Client: What is the target? Here is the sequence I have.
Target: MSDKMLETETASATAPSLPRELQSPRAKLVYLYLTTNGDATVSEMGESLGMKKLSLYSILKTLRSEGLVDCDGDCYVPN

Consultant: It is the N-terminal domain of a TrmB-type transcription regulator, from a family that typically binds DNA through a winged helix. The sequence may be one domain of a longer protein.

Client: And this is the starting antibody, an Fv with a heavy chain (HC) and a light chain (LC).
Starting HC and LC: VH: QVQLQQPGAELVKPGASVRLSCKASGYTSTIRDMYWVRQRPGQGLQSIGGITSSSRRINFNERFKTKATLTVDKSSSIAYLQLNSLTSEDSAVYYCTREVPDKGGHYTTYWGQGTLVTVSA VL: DIQMTQTTSSLSASLGDRVTISCRASQDIDDGLNWYQQKPDGTVKLLIYYTNNLQSGVSSRFSGSGSGTDYSLTIKNLEQEDIATYFCQQDDSYPWTFGGGTKLEIK

Predicted starting complex, target first:
Amino acid sequence: MSDKMLETETASATAPSLPRELQSPRAKLVYLYLTTNGDATVSEMGESLGMKKLSLYSILKTLRSEGLVDCDGDCYVPN
Amino acid sequence: QVQLQQPGAELVKPGASVRLSCKASGYTSTIRDMYWVRQRPGQGLQSIGGITSSSRRINFNERFKTKATLTVDKSSSIAYLQLNSLTSEDSAVYYCTREVPDKGGHYTTYWGQGTLVTVSA
Amino acid sequence: DIQMTQTTSSLSASLGDRVTISCRASQDIDDGLNWYQQKPDGTVKLLIYYTNNLQSGVSSRFSGSGSGTDYSLTIKNLEQEDIATYFCQQDDSYPWTFGGGTKLEIK
């Protein structure tokens, strides 16, 4: 029957969507970059987003503590 | 522990090319980014640039855009630096290095032991 | 490119001394300054990242300080194993650039 497939579920696996708990514009940008590109290193994010490594490592630590990203070798990946 | 293995030395003639290898092994051997740095005799360290596993250059020093070509073979975890049109000014130790995130929200760097390239007629 | 200057190319000191190695950037690098140690056998390791953060596994005899364009590395209680060349490096702007190095010898 009519299946609200979408109901709910979200297309977030295929289209980026920002979790509500992200408050910082820079954190939103980093998360969006990772979900759009699938994975990245800190150097890739720094070069692409114009962000300094110290800021990125701080943001990524927060995203990781919230379960939104993981670390896979030298890359960060979205959960 | 991550280890980066490089050949100890290469002897090459002027005008030739050489391809230097850097093999990652150990704790996290999958290469995503690899960076190259050279040190001419008696001189400091000079960045060449980096390469991603999708073969995109990052942090590249434009002084080397015709001298150096970076490639990576992620299935074998080997990165390559090809040096073209060698002259005696290219005689140097060439290091590979990579940056790995740590749990504390910072990072560690790992360096190979370097390959000594000697360009001699 | 940002030029990094270490005006002292060679420094001689005694065991147990405190030494300070200076590094100046050609523009403000906003604390994006790292210190590397290169041993005589060529091995390189990171000592200090982002001005004053000690890398894991590095002796607390090493410390870093500075801001803006002026930075320094301090080694206290100098030991034989500290014989090395010390490089500053900025990662605030691409390409990353290194200072010319300061060779430390123990007399």

Consultant: I number each chain sequentially as shown, not by an antibody scheme. Structures and outcomes alike are computed, resting on how a model scores the interface, and nothing here is measured. Whether any of these antibodies really binds is unknown.

Client: Where does the antibody sit?

Consultant: The predicted site combines helix residues from Ser43 to Arg64, a loop around Asp39 to Thr41, and a strand-and-loop stretch from Cys71 to Tyr76. It is rich in charge: Asp39, Glu44, Glu47 and Asp74 are acidic, while Lys52, Lys53, Lys61 and Arg64 are basic. Target Tyr57 and Leu54 offer greasier surface. In the starting model, HC Arg32, Arg56 and Arg98 pair with the acids, and HC Glu99 and LC Asp30, Asp91 and Asp92 pair with the lysines.

Client: Take the mutant R32S+D33G+G105R, all in HC. The first two are in CDR-H1, the third in CDR-H3. How does it compare with the start?

Consultant: It is far inferior by the score, so the start remains the current lead. HC Arg32 forms salt bridges with target Asp39 and Glu44, and HC Asp33 hydrogen-bonds to Thr41. The mutant has no reliable predicted pose, so its new contacts can't be read. Losing the positive charge at 32 probably hurts, but the three replacements aren't separated.

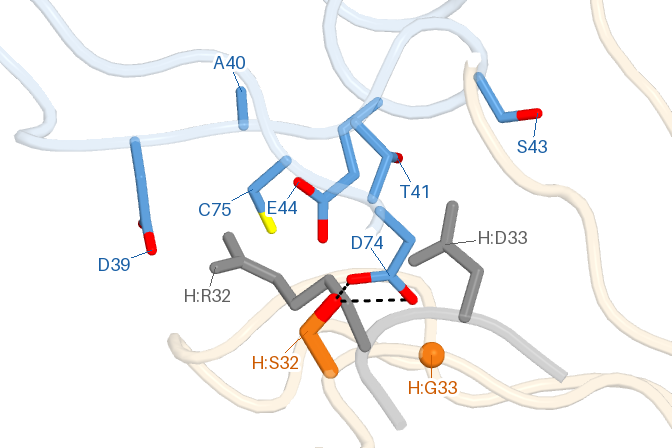
HC R32S+D33G near target Asp39, Thr41, Glu44 and Asp74, with the old side chains gray, the new ones orange and the target blue. Each close-up shows one of several predicted models, with close polar atoms joined by dashes; the description keeps to bonds found in a majority of the models.

Client: Next, HC T30W in CDR-H1 with HC N59Q in CDR-H2?

Consultant: Computed binding goes down, and the lead is unchanged. In the lead, Thr30 only grazes target Asp74 and Asn59 only grazes Glu47. The model again gives no trustworthy pose for the mutant, so the contacts don't explain the drop.

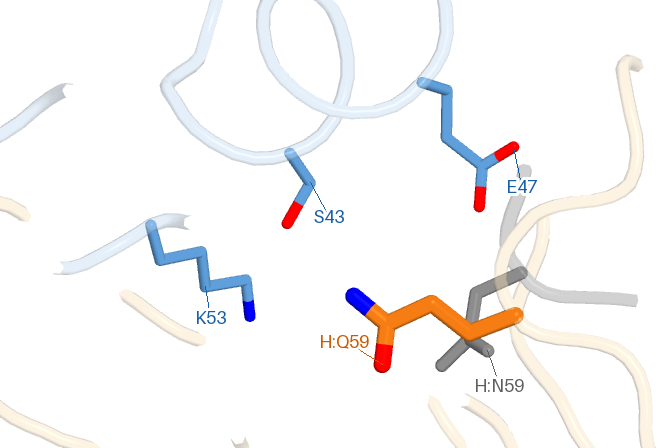
HC N59Q near target Ser43, Glu47 and Lys53.

Client: What about HC D33I in CDR-H1 with LC D31G in CDR-L1?

Consultant: This mutant is superior by the score and becomes the current lead. HC Asp33 gives up its hydrogen bonds to target Thr41 and Asp74, and Ile33 touches Thr41, Ser43 and Asp74 only lightly. HC Ile58 now also packs against Ser43. LC residue 31 has no steady contact before or after. A likely reason is that Asp33 sits near Glu44, where two negative charges repel, and Ile33 removes that clash.

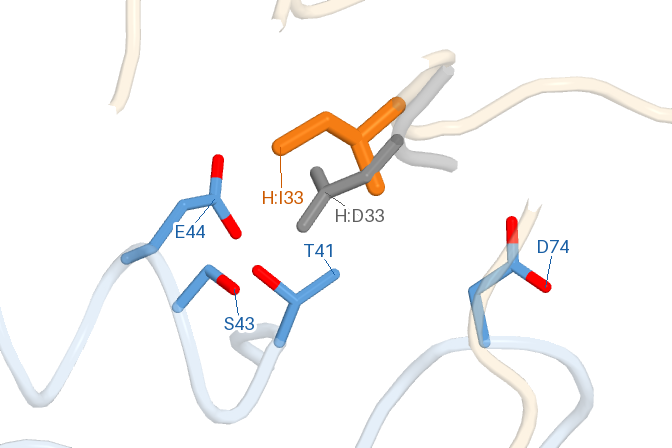
HC D33I near target Thr41, Ser43, Glu44 and Asp74.

Client: On that lead, try HC G104S in CDR-H3, LC Y50F in CDR-L2 and LC D92V in CDR-L3.

Consultant: Computed binding goes down, so the lead stays. LC Phe50 keeps Tyr50's packing on target Lys53, Leu54 and Tyr57. HC Ser104 gains a backbone hydrogen bond to Arg64, while HC Asp102 loses its own. LC Asp92 loses its salt bridge with Lys52, because Val92 carries no charge. That loss is a plausible cause, though the mutant doesn't isolate it.

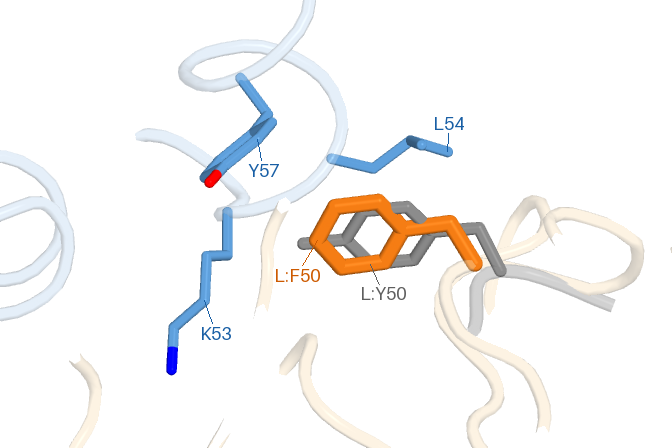
LC Y50F near target Lys53, Leu54 and Tyr57.

Client: Now V100S+G105M in CDR-H3 of HC, with LC Y94R in CDR-L3?

Consultant: It is far inferior by the score, despite several new contacts, and the lead stands. HC Ser100 hydrogen-bonds to target Gly73 and Asp74, HC Met105 packs on Arg64, Cys71 and Tyr76, and LC Arg94 forms a salt bridge with Glu47. Meanwhile HC Arg56 loses its salt bridge with that same Glu47, and HC Arg32 loses a backbone hydrogen bond to Asp74. Perhaps the added arginine competes with Arg56 for one acid.

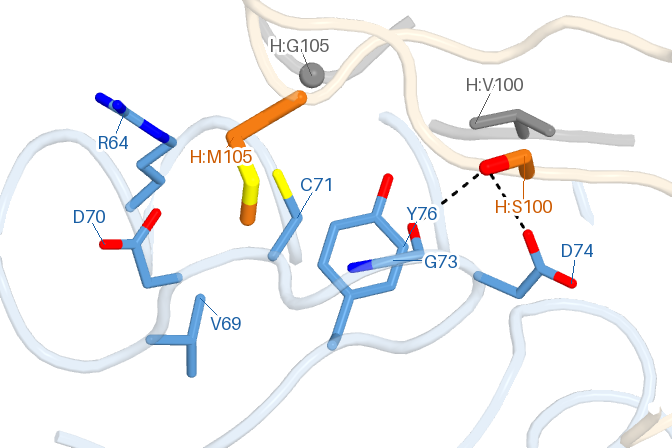
HC G105M+V100S near target Arg64, Cys71, Gly73, Asp74 and Tyr76.

Client: And HC S55N in CDR-H2, HC H106F in CDR-H3 and LC W96D in CDR-L3?

Consultant: Computed binding goes up, and this mutant is the current lead. HC His106 merely brushes target Tyr57, Lys61 and Tyr76, whereas Phe106 packs on Tyr57, Ser58 and Lys61. HC Asn55 makes no steady contact, and neither did Ser55. LC Trp96 gives up its packing on Lys53, and LC Asp91 its salt bridge there. The gain may come from the aromatic, uncharged Phe106 against Tyr57, but the three replacements arrive together.

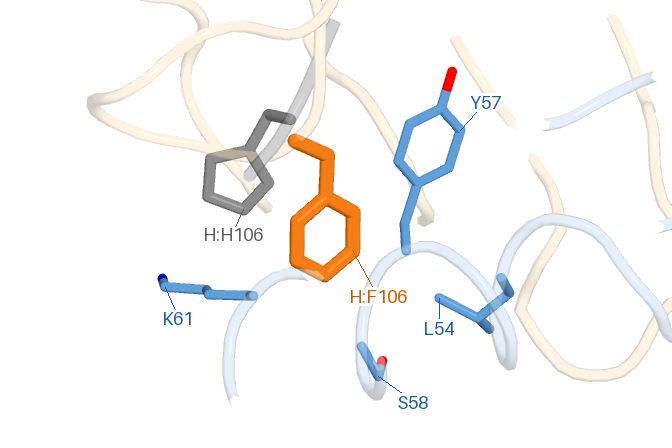
HC H106F near target Leu54, Tyr57, Ser58 and Lys61.

Client: Then HC G105N in CDR-H3 with LC G32A in CDR-L1?

Consultant: This one is inferior by the score, so the lead holds. HC Gly105 makes a backbone hydrogen bond to target Arg64, and Asn105 loses it. HC Lys103 loses a similar bond, and HC Phe106 no longer packs on Ser58. LC residue 32 touches nothing steadily either way. Any side chain at 105 may disturb a loop that suits glycine.

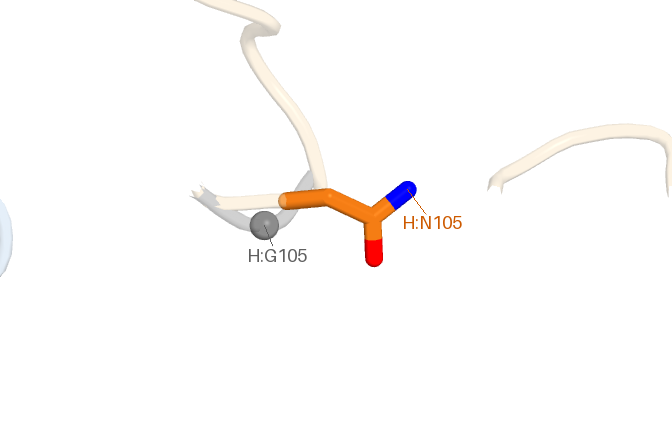
HC G105N, with no target residue close enough to be drawn.

Client: Consider HC R32Y in CDR-H1, HC I58T in CDR-H2 and LC D91W in CDR-L3.

Consultant: Computed binding goes far down, and the lead is kept. HC Arg32 bridges target Asp39 and Glu44, HC Ile58 packs on Ser43, Glu44 and Glu47, and LC Asp91 only skims Lys53. No dependable pose emerges for the mutant. Tyr32 is large enough to make contact but has no positive charge for the two acids, which may matter here.

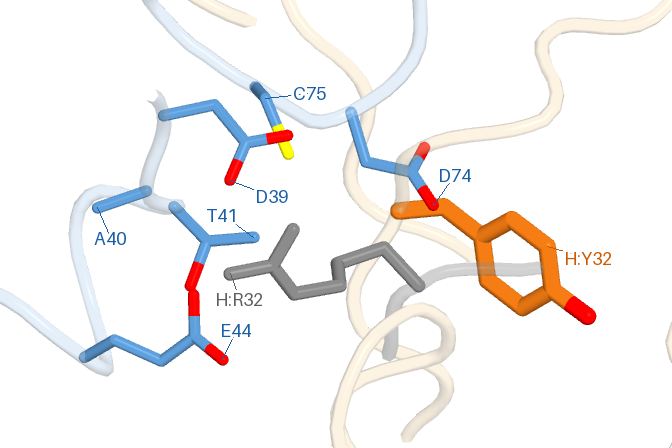
HC R32Y, laid onto the earlier design's pose, near target Asp39, Thr41, Glu44 and Asp74.

Client: How about HC N59L in CDR-H2, HC Y107N in CDR-H3 and LC D92S in CDR-L3?

Consultant: The mutant is far inferior by the score and doesn't displace the lead. HC Leu59 gains packing and a backbone hydrogen bond at target Glu47, and HC Asn107 still packs on Tyr57. LC Ser92, however, loses the salt bridge with Lys52. HC Glu99 also loses its hydrogen bond to Tyr57, and HC Lys103 and Gly105 lose theirs to Arg64. The missing negative charge at LC 92 is one likely contributor.

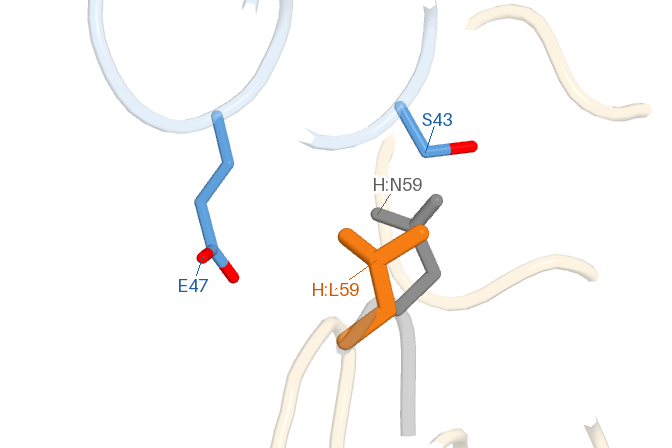
HC N59L near target Ser43 and Glu47.

Client: Now I33S+G104L+F106A, all in HC, the first in CDR-H1 and the others in CDR-H3?

Consultant: Computed binding goes down, leaving the lead in place. HC Ser33 loses Ile33's packing on target Thr41, and HC Leu104 grazes Arg64 much as Gly104 did. HC Ala106 barely reaches Tyr57, where Phe106 packed on Tyr57, Ser58 and Lys61. LC Asp96 gains a salt bridge with Lys53, yet the total is still lower. Ala106 is probably too small to fill Phe106's place.

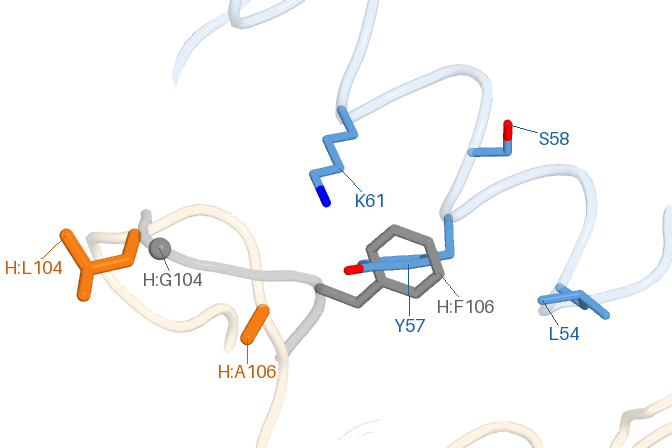
HC F106A+G104L near target Leu54, Tyr57, Ser58 and Lys61.

Client: And P101D+F106W, both in CDR-H3 of HC?

Consultant: It is far inferior by the score, and the lead stays put. HC Pro101 packs on target Cys71, Asp74 and Tyr76, but Asp101 keeps only Cys71. HC Trp106 finds no steady contact, and the backbone hydrogen bonds from HC Asp102 and Gly105 to Arg64 disappear. Trp is aromatic like Phe but bulkier, so size may be the problem at 106.

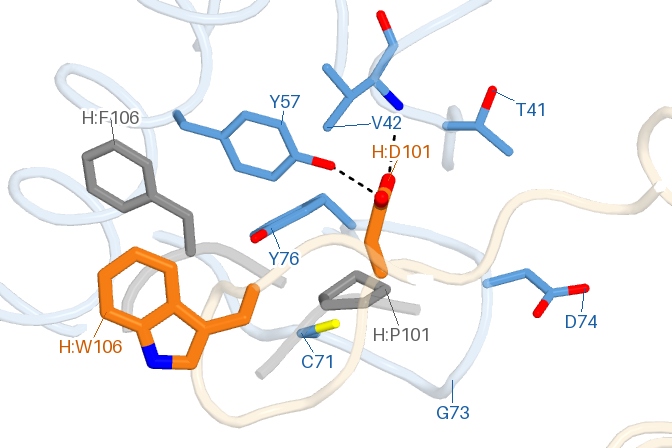
HC P101D+F106W near target Tyr57, Cys71, Asp74 and Tyr76.

Client: Next, K103E+G105N+F106P, again all in CDR-H3 of HC.

Consultant: Computed binding goes far down, with no change of lead. HC Glu103 does form a salt bridge with target Arg64, replacing Lys103's backbone hydrogen bond. But HC Asn105 loses its backbone bond to Arg64, and HC Pro106 keeps only Tyr57 of Phe106's packing, adding a backbone hydrogen bond to Tyr76. Pro106 lacks an aromatic ring, which may weaken this patch. One well-matched charge doesn't make up the difference.

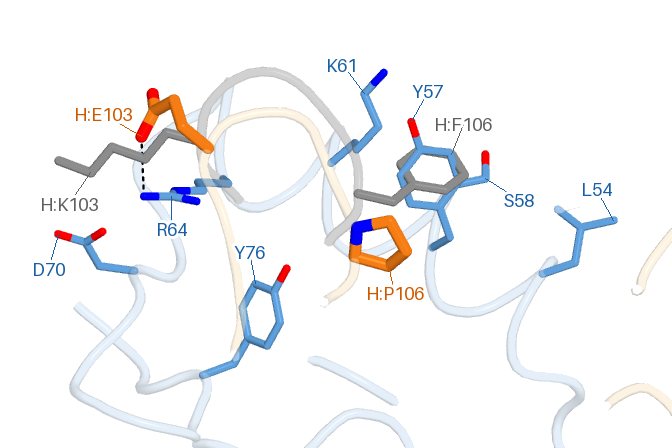
HC F106P+K103E near target Tyr57, Lys61, Arg64 and Tyr76.

Client: What of HC G104D in CDR-H3, LC G32A in CDR-L1 and LC Y94I in CDR-L3?

Consultant: The mutant is superior by the score and takes over as the current lead. Its contacts explain little. HC Asp104 only skims target Lys61, and neither LC replacement has a steady contact. HC Asn59 gains a hydrogen bond to Ser43. A negative charge near Lys61 could help modestly, but that is a guess.

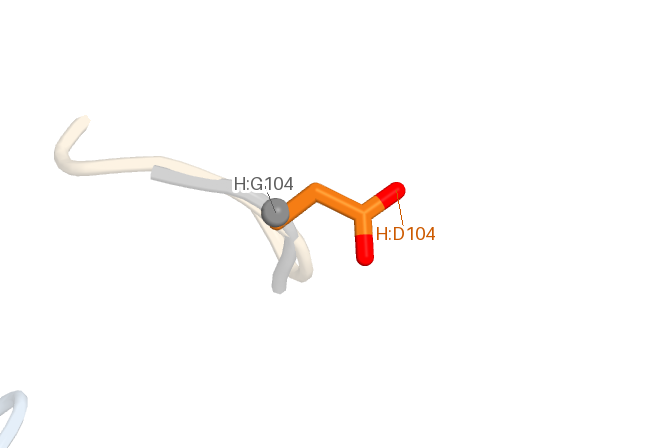
HC G104D, with no target residue close enough to be drawn.

Client: On this lead, HC F106I in CDR-H3 with LC D30E in CDR-L1?

Consultant: It proves inferior by the score, so the lead remains. LC Glu30 gains a salt bridge with target Lys52. HC Ile106 still packs on Lys61 but loses Tyr57 and Ser58, and the hydrogen bonds from HC Asn59 to Ser43 and HC Glu99 to Tyr57 also go. Ile106 is greasy but not aromatic, which may be why it suits Tyr57 less well.

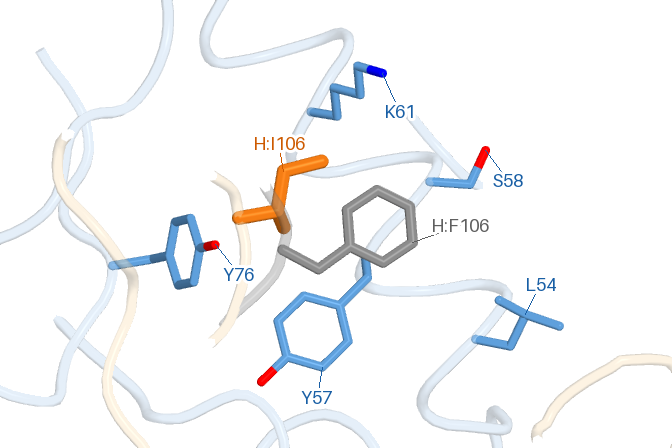
HC F106I near target Tyr57, Ser58, Lys61 and Tyr76.

Client: And P101M+K103D in CDR-H3 of HC, with LC S93Q in CDR-L3?

Consultant: Computed binding goes far down, and the lead is retained. HC Pro101 packs on target Cys71, Asp74 and Tyr76, and HC Lys103 packs on Arg64, while LC Ser93 has no steady contact. The mutant's pose is too uncertain to interpret. Met101 is greasy too, so greasiness alone may not replace the compact proline.

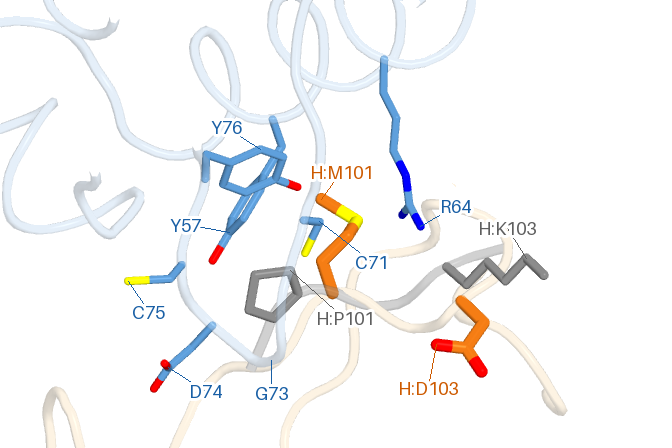
HC P101M+K103D near target Arg64, Cys71, Asp74 and Tyr76.

Client: So which design finishes best?

Consultant: The G104D+G32A+Y94I mutant, which also carries HC D33I, S55N and H106F and LC D31G and W96D. It is far superior to the start by the score, and its predicted interface is confident.
Final HC and LC: VH: QVQLQQPGAELVKPGASVRLSCKASGYTSTIRIMYWVRQRPGQGLQSIGGITSSNRRINFNERFKTKATLTVDKSSSIAYLQLNSLTSEDSAVYYCTREVPDKDGFYTTYWGQGTLVTVSA VL: DIQMTQTTSSLSASLGDRVTISCRASQDIDGALNWYQQKPDGTVKLLIYYTNNLQSGVSSRFSGSGSGTDYSLTIKNLEQEDIATYFCQQDDSIPDTFGGGTKLEIK

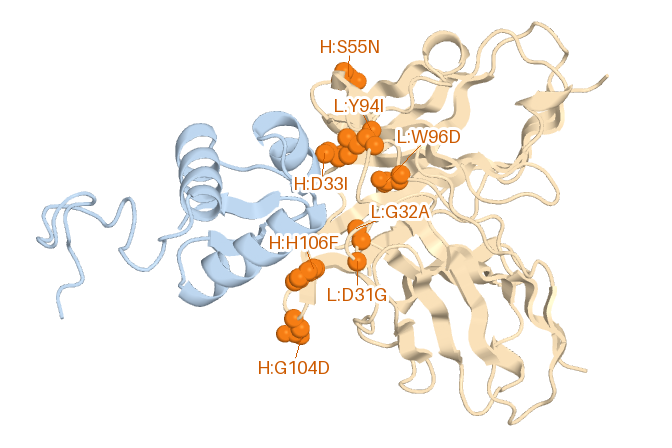
The whole final complex, with the target pale blue, the antibody pale orange and the side chains that differ from the start shown as orange spheres.

Client: What does this target want from a binder?

Consultant: The predictions favor positive charge facing the target's acids. HC Arg32 serves Asp39 and Glu44, and both mutants that replace it fall far. HC Arg56 with Glu47 and HC Arg98 with Asp74 look useful too, though neither is ever replaced. Facing Lys52, they favor an acid at LC 92, since both mutants without it score lower.

At HC 33 they favor a greasy Ile over an acid beside Glu44. At HC 106 they favor Phe against Tyr57, Ser58 and Lys61; mutants with Ala, Trp, Pro or Ile there all score lower. HC Pro101 is best kept against Cys71, Asp74 and Tyr76, and HC Gly105 is best left as glycine near Arg64. Acids at HC 103 appear only in mutants that fall far, even when one pairs with Arg64.

Most of these replacements are tested in company, so each lesson is a lean, not a proof. The main thing to avoid is trading an established contact for a new one merely because the new one looks good: several mutants gain salt bridges or packing and still score lower.